Designing a nanobody against a Runella nucleotidyltransferase domain protein

The starting design is a nanobody that sits against helices, loops and a strand of its target, a polymerase beta nucleotidyltransferase domain-containing protein from Runella. Every structure and binding outcome described here is computed, not measured. Residues are numbered sequentially along each chain, without an antibody numbering scheme.

Target, possibly one domain of the full protein: MQSLTTIIQYLENSLFFQTYNLEKIGIFGSVAREEDANDLDLLIDGDPSDFKKWIQFKEKIEADLAIKVDIMFEKYADPIILYRAKKDLIYATRH

Starting design: DVQLQASGGGSVQAGGSLRLSCVASQNISNALGLGWYRQVPGSQRERVALIYRDQIRYAGSVEGRFTISRDNAKNSIYLQMNNLKPEDSAVYYCRAVWTNDYWGQGTQVTVSS

The two are predicted to dock like this:
Amino acid sequence: MQSLTTIIQYLENSLFFQTYNLEKIGIFGSVAREEDANDLDLLIDGDPSDFKKWIQFKEKIEADLAIKVDIMFEKYADPIILYRAKKDLIYATRH
Amino acid sequence: DVQLQASGGGSVQAGGSLRLSCVASQNISNALGLGWYRQVPGSQRERVALIYRDQIRYAGSVEGRFTISRDNAKNSIYLQMNNLKPEDSAVYYCRAVWTNDYWGQGTQVTVSS
Repeated sequence: MQSLTTIIQYLENSLFFQTYNLEKIGIFGSVAREEDANDLDLLIDGDPSDFKKWIQFKEKIEADLAIKVDIMFEKYADPIILYRAKKDLIYATRH
Repeated sequence: DVQLQASGGGSVQAGGSLRLSCVASQNISNALGLGWYRQVPGSQRERVALIYRDQIRYAGSVEGRFTISRDNAKNSIYLQMNNLKPEDSAVYYCRAVWTNDYWGQGTQVTVSS
């Protein structure tokens, strides 16, 4: 299991943010809490209808990190679920 | 080689306060992450507080009671622990992350009911 720090450093690759047109990627759930985790939960400010982009995004991360990735799209998320996710949320950002 | 020296632990009655300190042998101003973790014997180490760049997070069990802070001029990381409970009893470890992770030796906190 990659650590939170390793995952953040992976995501903060500048080519990765440019490739998927992202300014930030939120990490929440067990990985963000540094607890044992079976999946990597990500919060994205993006349009889920951009189907090929998000499949490629998800599959690239899954291949590189050997972990299942679950994506939540901020604008389309259930407000209660989003509120709970935001309590743990740590952003990887382009710098 | 980076060294982290943790201190400030001790015994206190429930409801009391303690302030933990951690001094680094390296400049912490550019650290990616600074944190406090705790462990009781027989359990895995759990995160208590984290500073990652400008983002601060706390374990739910300590939120509102504990405050992590840093003093870059003194290369120091602090944990202010208020309204302590017996379940806060543990060895507390500071952590600093640059390209590598570094851990302090631990300082024991014991809270009596």

On the target's first helix, binder V97 in CDR3 rests against T5, and binder L32 in CDR1 against Q9. From CDR2, Y52 lies on target I8 and hydrogen-bonds to target E12, which also forms a salt bridge with binder R53. Further along CDR2, Q55 touches target I90 and Y91 and hydrogen-bonds to the Y91 backbone, while R57 touches I90 and hydrogen-bonds to the backbone of target L89.

Binder Y37 and R47, from the framework, and R95, from CDR3, gather around target E34. The tyrosine gives it a hydrogen bond and the arginines form salt bridges. R47 also lies against target R33 and hydrogen-bonds to the backbone of target A32.

Each mutant is built from and compared with the reference, the best design so far, which at first is the starting design. All changes are in the binder.

V97E, in CDR3, makes predicted binding stronger. Valine only rests against target T5, whereas glutamate keeps that contact and adds a hydrogen bond, and binder L32 now reaches T5 too. Threonine has both a methyl and a hydroxyl group, so a partner that can pack and accept a hydrogen bond plausibly suits it. This mutant becomes the reference.

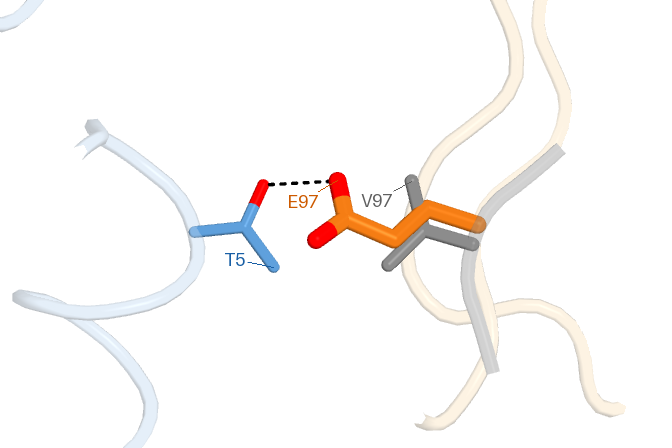
V97E beside target T5, with the old side chain in gray, the new one in orange and the target in blue. The close-ups each come from a single predicted structure, whose polar contacts are dashed; the text follows the consensus of the predictions, so the two can differ.

E97D is predicted to be damaging. Aspartate, one methylene shorter, still hydrogen-bonds to target T5, but neither it nor binder L32 packs against that residue. Since the charge is unchanged, reach seems to matter, and E97 stays.

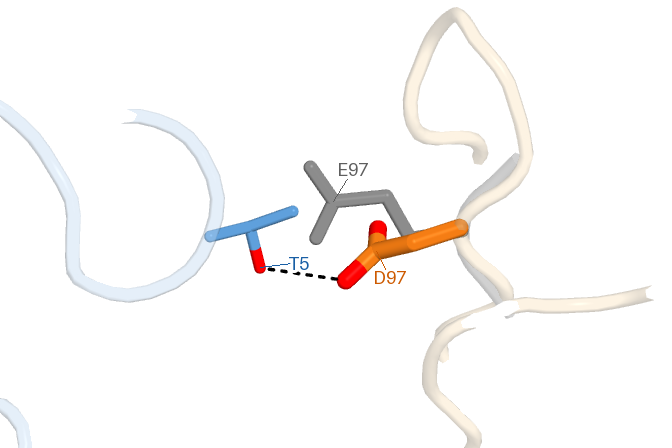
E97D beside target T5.

With R53N, in CDR2, predicted binding is far weaker. Arginine forms a salt bridge with target E12, which the short, neutral asparagine cannot do. The mutant cannot be placed reliably on the target, however, so the loss cannot be pinned on that bridge. The reference keeps R53.

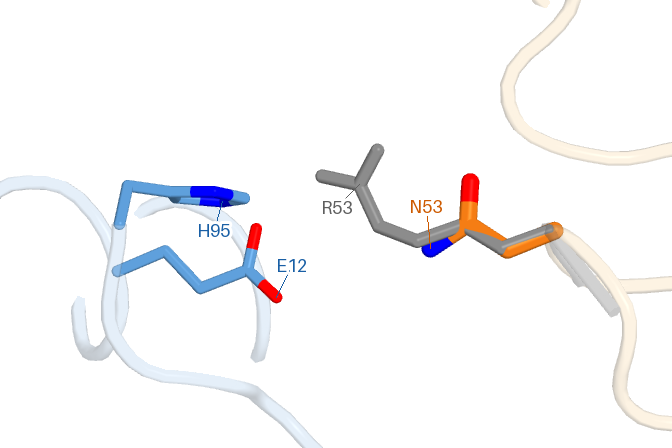
R53N with target E12 and H95.

Y52E, at the neighbouring position, is expected to hurt badly and is discarded. In the reference, the tyrosine lies across target I8 and I90; with glutamate, no dependable arrangement of the complex emerges. A carboxylate is probably a poor cover for these hydrophobic side chains, especially with the acidic target E12 nearby.

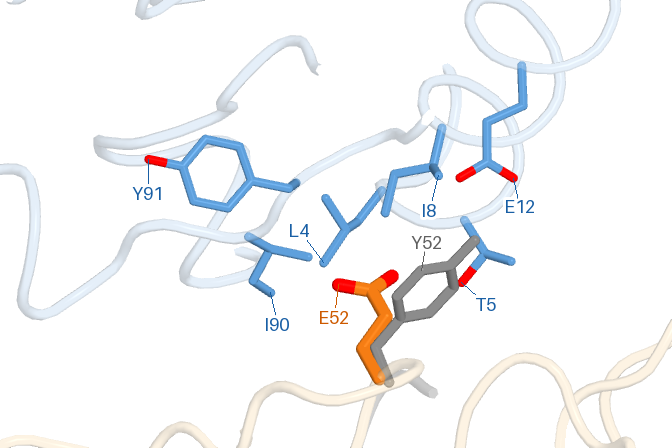
Y52E laid onto the reference pose, with target residues including I8, E12 and I90.

G33V in CDR1 and T99S in CDR3 are together predicted to be advantageous. Glycine has no lasting contact, but valine settles against target T5. Position 99 stays off the target before and after, and binder Y37 loses its packing against target E34. The added nonpolar contact is the likeliest explanation, although this mutant does not separate the changes. Both are carried forward.

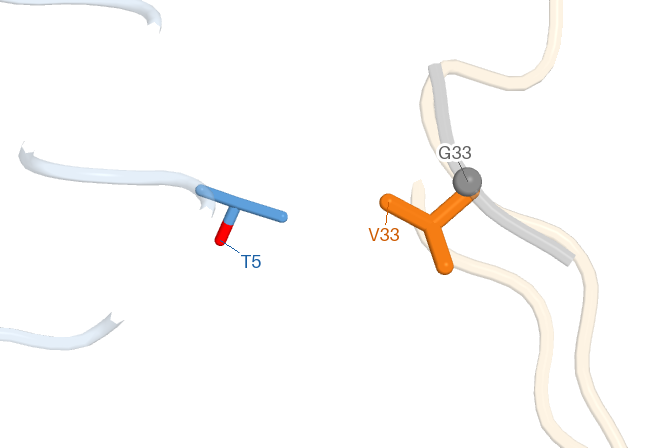
G33V beside target T5.

Combining R57L in CDR2 with R95Y in CDR3 gives much weaker predicted binding. Leucine cannot replace the side-chain hydrogen bond from R57 to the backbone of target L89, and tyrosine cannot replace the salt bridge from R95 to target E34. The binder's position becomes uncertain, and either change could be responsible. Neither is kept.

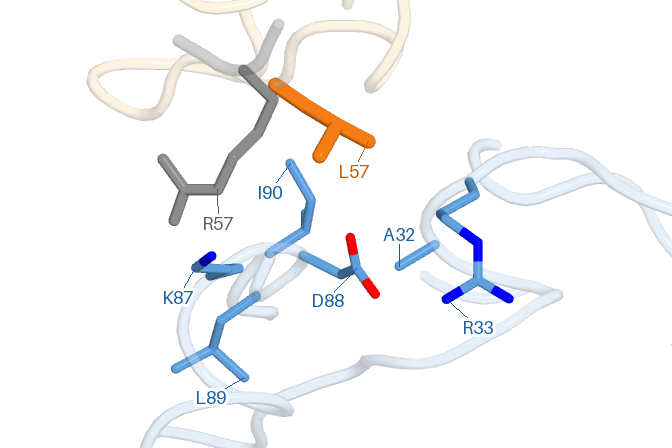
R57L with target residues including D88, L89 and I90.

Y52R is predicted to be severely damaging. The reference tyrosine covers target I8 and I90 and hydrogen-bonds to target E12. Arginine could in principle pair with E12, yet the prediction finds no convincing way to seat the mutant. Both signs of charge fare badly here, which suggests that the hydrophobic patch needs an uncharged partner. Y52 remains.

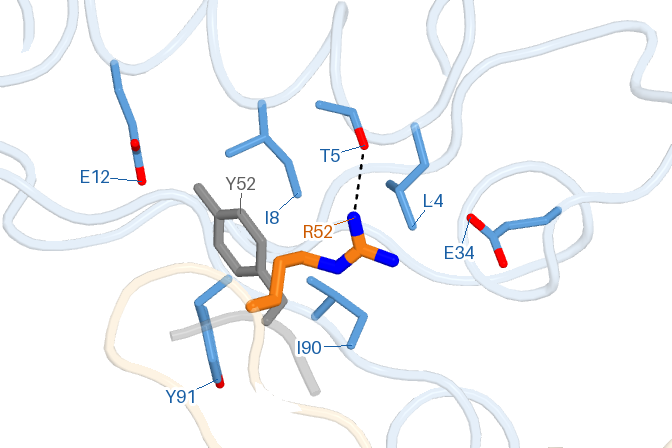
Y52R with target residues including I8, E12, E34 and I90.

A31S and L32F, both in CDR1, are expected to help. Position 31 makes no stable contact in either form, and phenylalanine gives up the contact that leucine has with target Q9. Instead, binder W98 packs against Q9 and hydrogen-bonds to it through the backbone. This rearrangement may outweigh the apparent costs, as binder Y52 leaves target I90 and binder E97 comes near the like-charged target E34. The pair enters the reference, with their separate effects unknown.

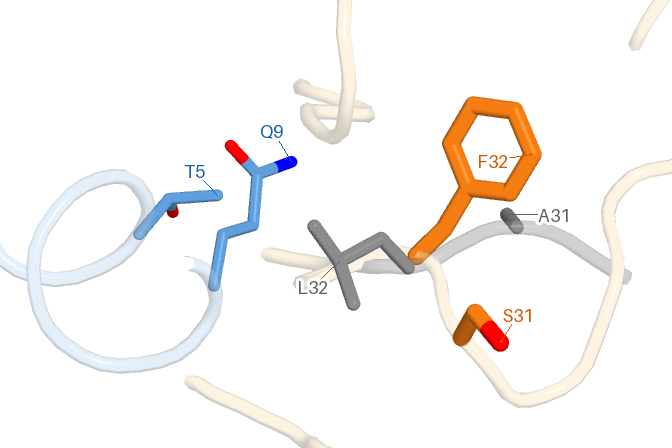
A31S and L32F with target T5 and Q9.

Predicted binding is weaker when R95Q and E97D are made together in CDR3. Glutamine loses the salt bridge to target E34. Aspartate is no longer close to that negative charge, but it lets go of target T5 and only grazes target S3, while binder W98 leaves target Q9. New backbone hydrogen bonds from binder V33 and A96 to T5, and contact between V33 and target L4, apparently do not compensate. Both changes are dropped.

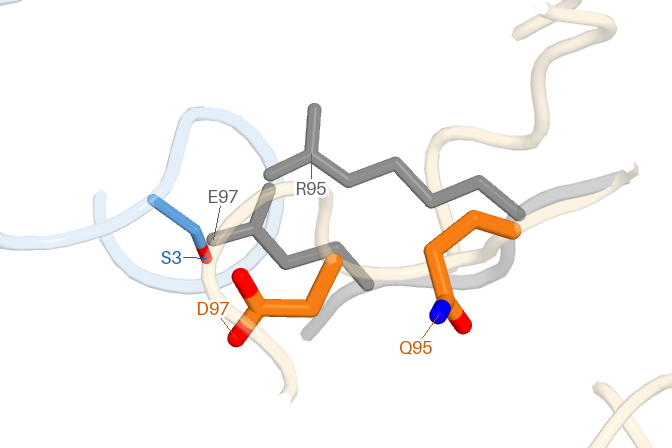
R95Q and E97D with target S3, the old binder laid onto the new pose.

N30Y, in CDR1, is predicted to be tolerated, with binding about the same. Neither asparagine nor tyrosine engages the target consistently, so the larger ring seems to have nothing to gain or disturb. The reference retains N30.

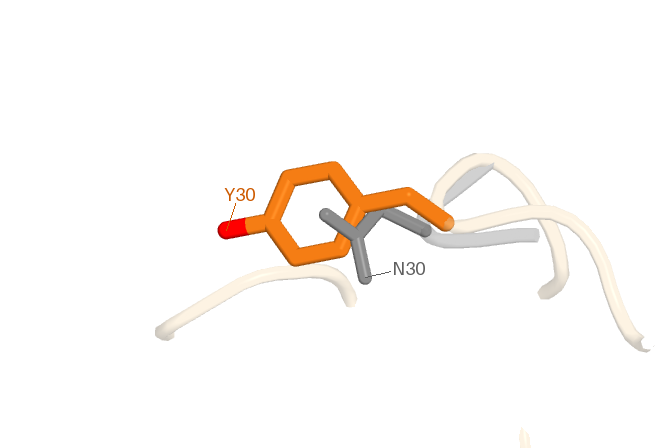
N30Y, with no target residue close enough to draw.

R57N makes predicted binding far weaker and is set aside. The long arginine lies along target D88 and I90 while hydrogen-bonding to the backbone of target L89. Asparagine can also donate hydrogen bonds but may be too short to span this site. The modelled complex is too uncertain to confirm that.

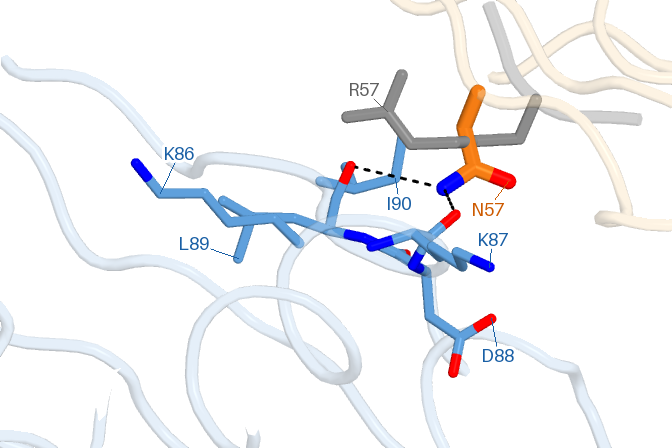
R57N with target K86, K87, D88, L89 and I90.

The combination of V33H and Y52L is expected to hurt. Histidine exchanges packing against target T5 for a hydrogen bond. Leucine touches target L4, I8 and I90 but lacks tyrosine's hydrogen bond to target E12. Elsewhere, binder F32 meets T5 and target Q9, while binder W98 loses its hold on Q9. Gaining contacts in one place can mean losing them in another, and neither change can be blamed alone. The reference stands.

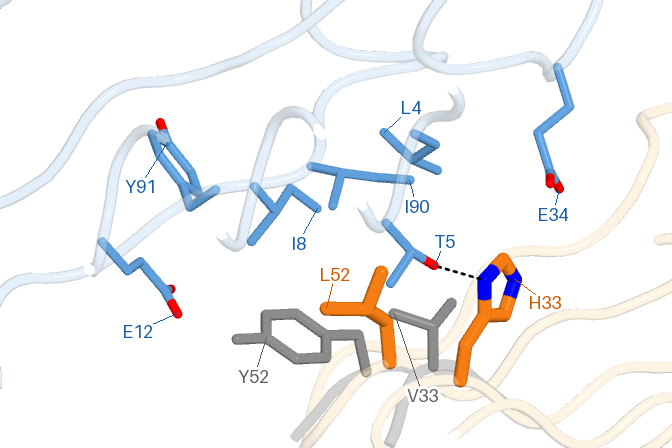
V33H and Y52L with target residues including L4, T5, I8, E12 and I90.

For Y52V, predicted binding is weaker. Valine reaches target I90 but keeps neither the packing against target I8 nor the hydrogen bond to target E12. Binder F32 moves onto target T5, I8 and Q9, and binder W98 again leaves Q9. A small hydrophobic residue seems an incomplete substitute for a ring bearing a hydroxyl, and tyrosine is retained.

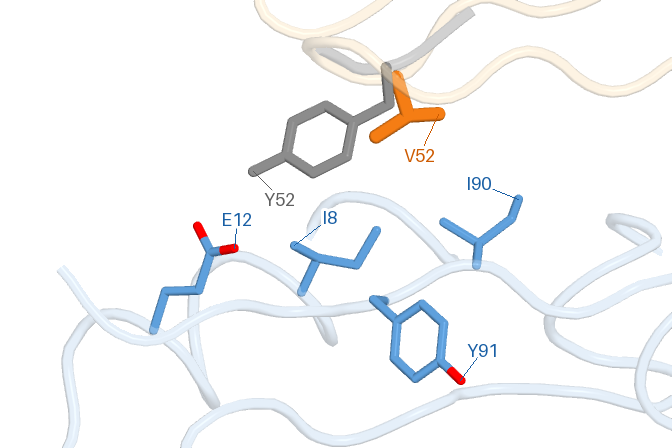
Y52V with target I8, E12, I90 and Y91.

S29P, in CDR1, is predicted to be advantageous and joins the reference. Neither serine nor proline has a persistent target contact, and the salt bridge between binder R53 and target E12 disappears, so the contacts do not explain the gain. Proline restricts the backbone and might favor a useful loop shape.

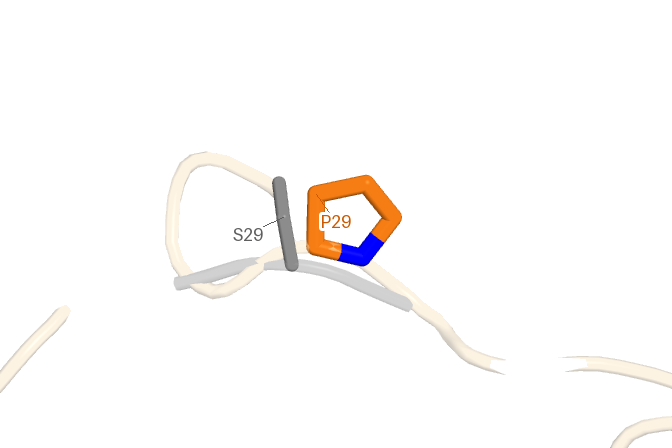
S29P, with no target residue near enough to show.

R57Y is expected to hurt greatly. Arginine again runs along target D88 and I90 and bonds to the backbone of target L89, whereas the mutant has no trustworthy placement. Tyrosine is large and can donate a hydrogen bond, so arginine's flexibility or positive charge may be what is missing. R57 is kept.

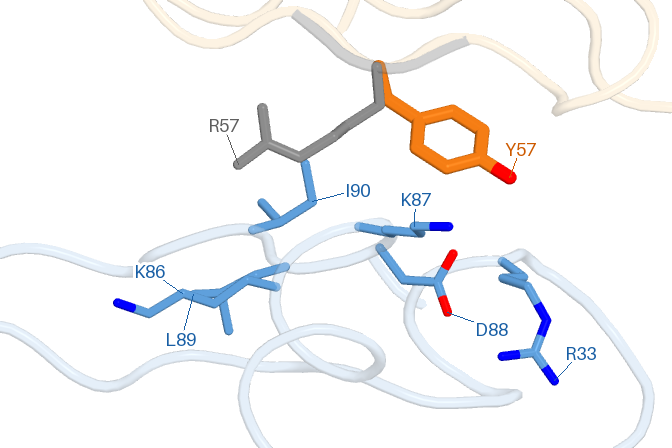
R57Y laid onto the reference pose, with target residues including D88, L89 and I90.

With V33A, predicted binding is much weaker. Valine sits against target T5, but alanine scarcely reaches it. Binder W98 also loses contact with target I8, although binder E97 gains a hydrogen bond to target S3. This single change isolates the value of valine, whose branched side chain probably fills the space beside the helix. It stays in the reference.

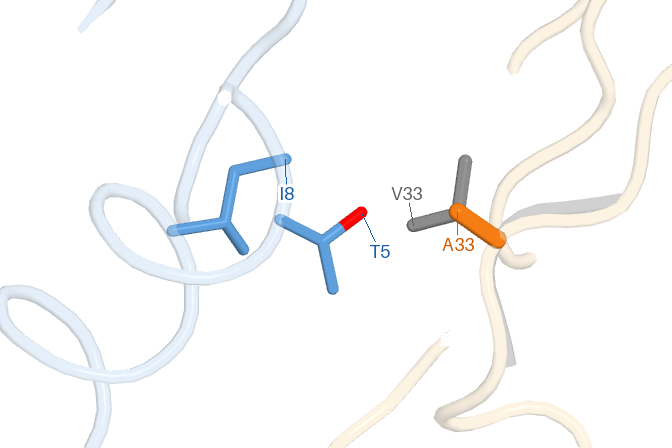
V33A with target T5 and I8.

N100G, in CDR3, gives stronger predicted binding and is carried forward. Neither residue holds a contact with the target, so the interface offers no direct explanation. Glycine allows backbone angles that other residues disfavor, which could ease the loop carrying binder E97 and W98.

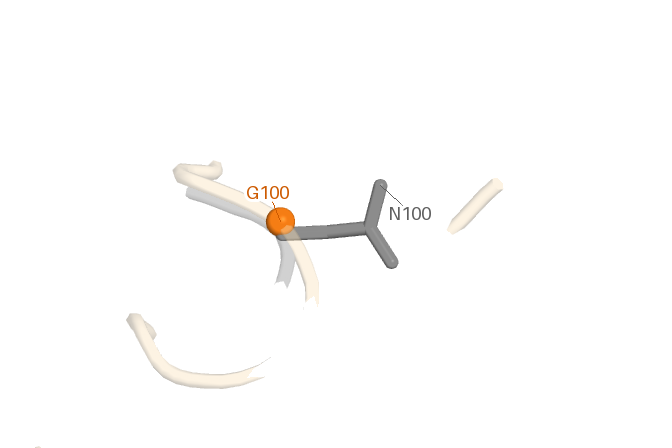
N100G, with no target residue within drawing distance.

Y52L on its own is predicted to be damaging. Leucine preserves the packing against target I8 but cannot hydrogen-bond to target E12. Binder L50 picks up target I90 and binder R53 regains its salt bridge to E12, apparently without making up the difference. Tyrosine's mix of ring and hydroxyl again looks preferable, and the change is not adopted.

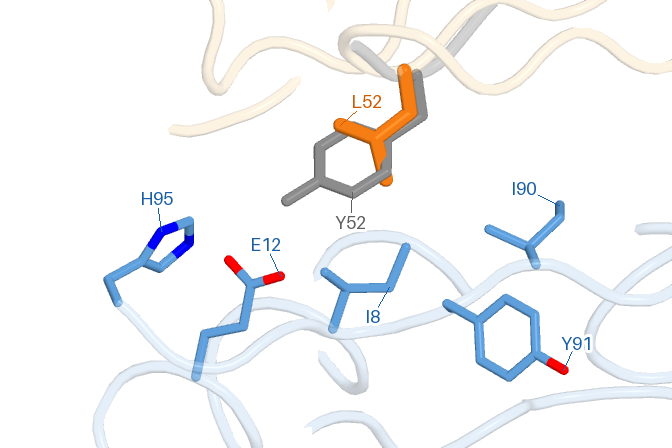
Y52L with target I8, E12, I90, Y91 and H95.

R53T leaves predicted binding weaker, so arginine stays. In this reference, R53 only brushes target H95. Threonine has no regular contact, and binder R57 gains packing against target D88. These small shifts do not account for the loss, though arginine might contribute a longer-range attraction to target E12.

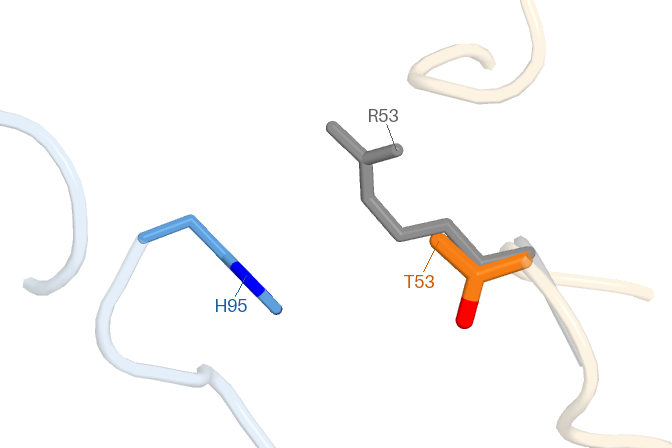
R53T beside target H95.

The best design overall carries S29P, A31S, L32F, G33V, V97E, T99S and N100G. Its predicted binding is far stronger than that of the starting design, and its interface is modelled with confidence.

Final design: DVQLQASGGGSVQAGGSLRLSCVASQNIPNSFVLGWYRQVPGSQRERVALIYRDQIRYAGSVEGRFTISRDNAKNSIYLQMNNLKPEDSAVYYCRAEWSGDYWGQGTQVTVSS

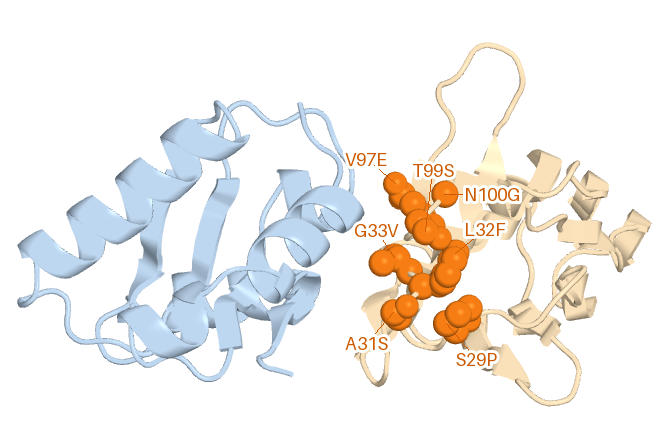
The final complex, with the target in pale blue, the binder in pale orange and side chains that differ from the start as orange spheres.

The predictions favor a binder that fits closely around the target's first helix. Target T5 is best served by a branched nonpolar side chain at binder position 33 and by glutamate at 97, long enough to pack while hydrogen-bonding to target S3 and T5. Binder W98 covers target T5, I8 and Q9. At binder position 52, tyrosine is preferred to every alternative tried, probably because it both covers target I8 and bonds to target E12.

Along the target's strand and the loop before it, the predictions favor arginine at binder position 57, reaching the backbone of target L89, with binder Q55 bonded to the backbone of target Y91. Target E34 is met by hydrogen-bond donors and positive charge from binder Y37, R47 and R95. The case for Y37, R47, Q55 and W98 rests on modelled contacts alone, and R95 is only changed alongside other residues. Away from direct contact, proline at binder position 29 and glycine at 100 are favored, perhaps through loop shape.

The binder changes to avoid, according to the predictions, are shrinking V33, shortening E97, putting a charged or aliphatic residue at 52, and replacing R57 or R53, even though R53 makes little contact in the final model.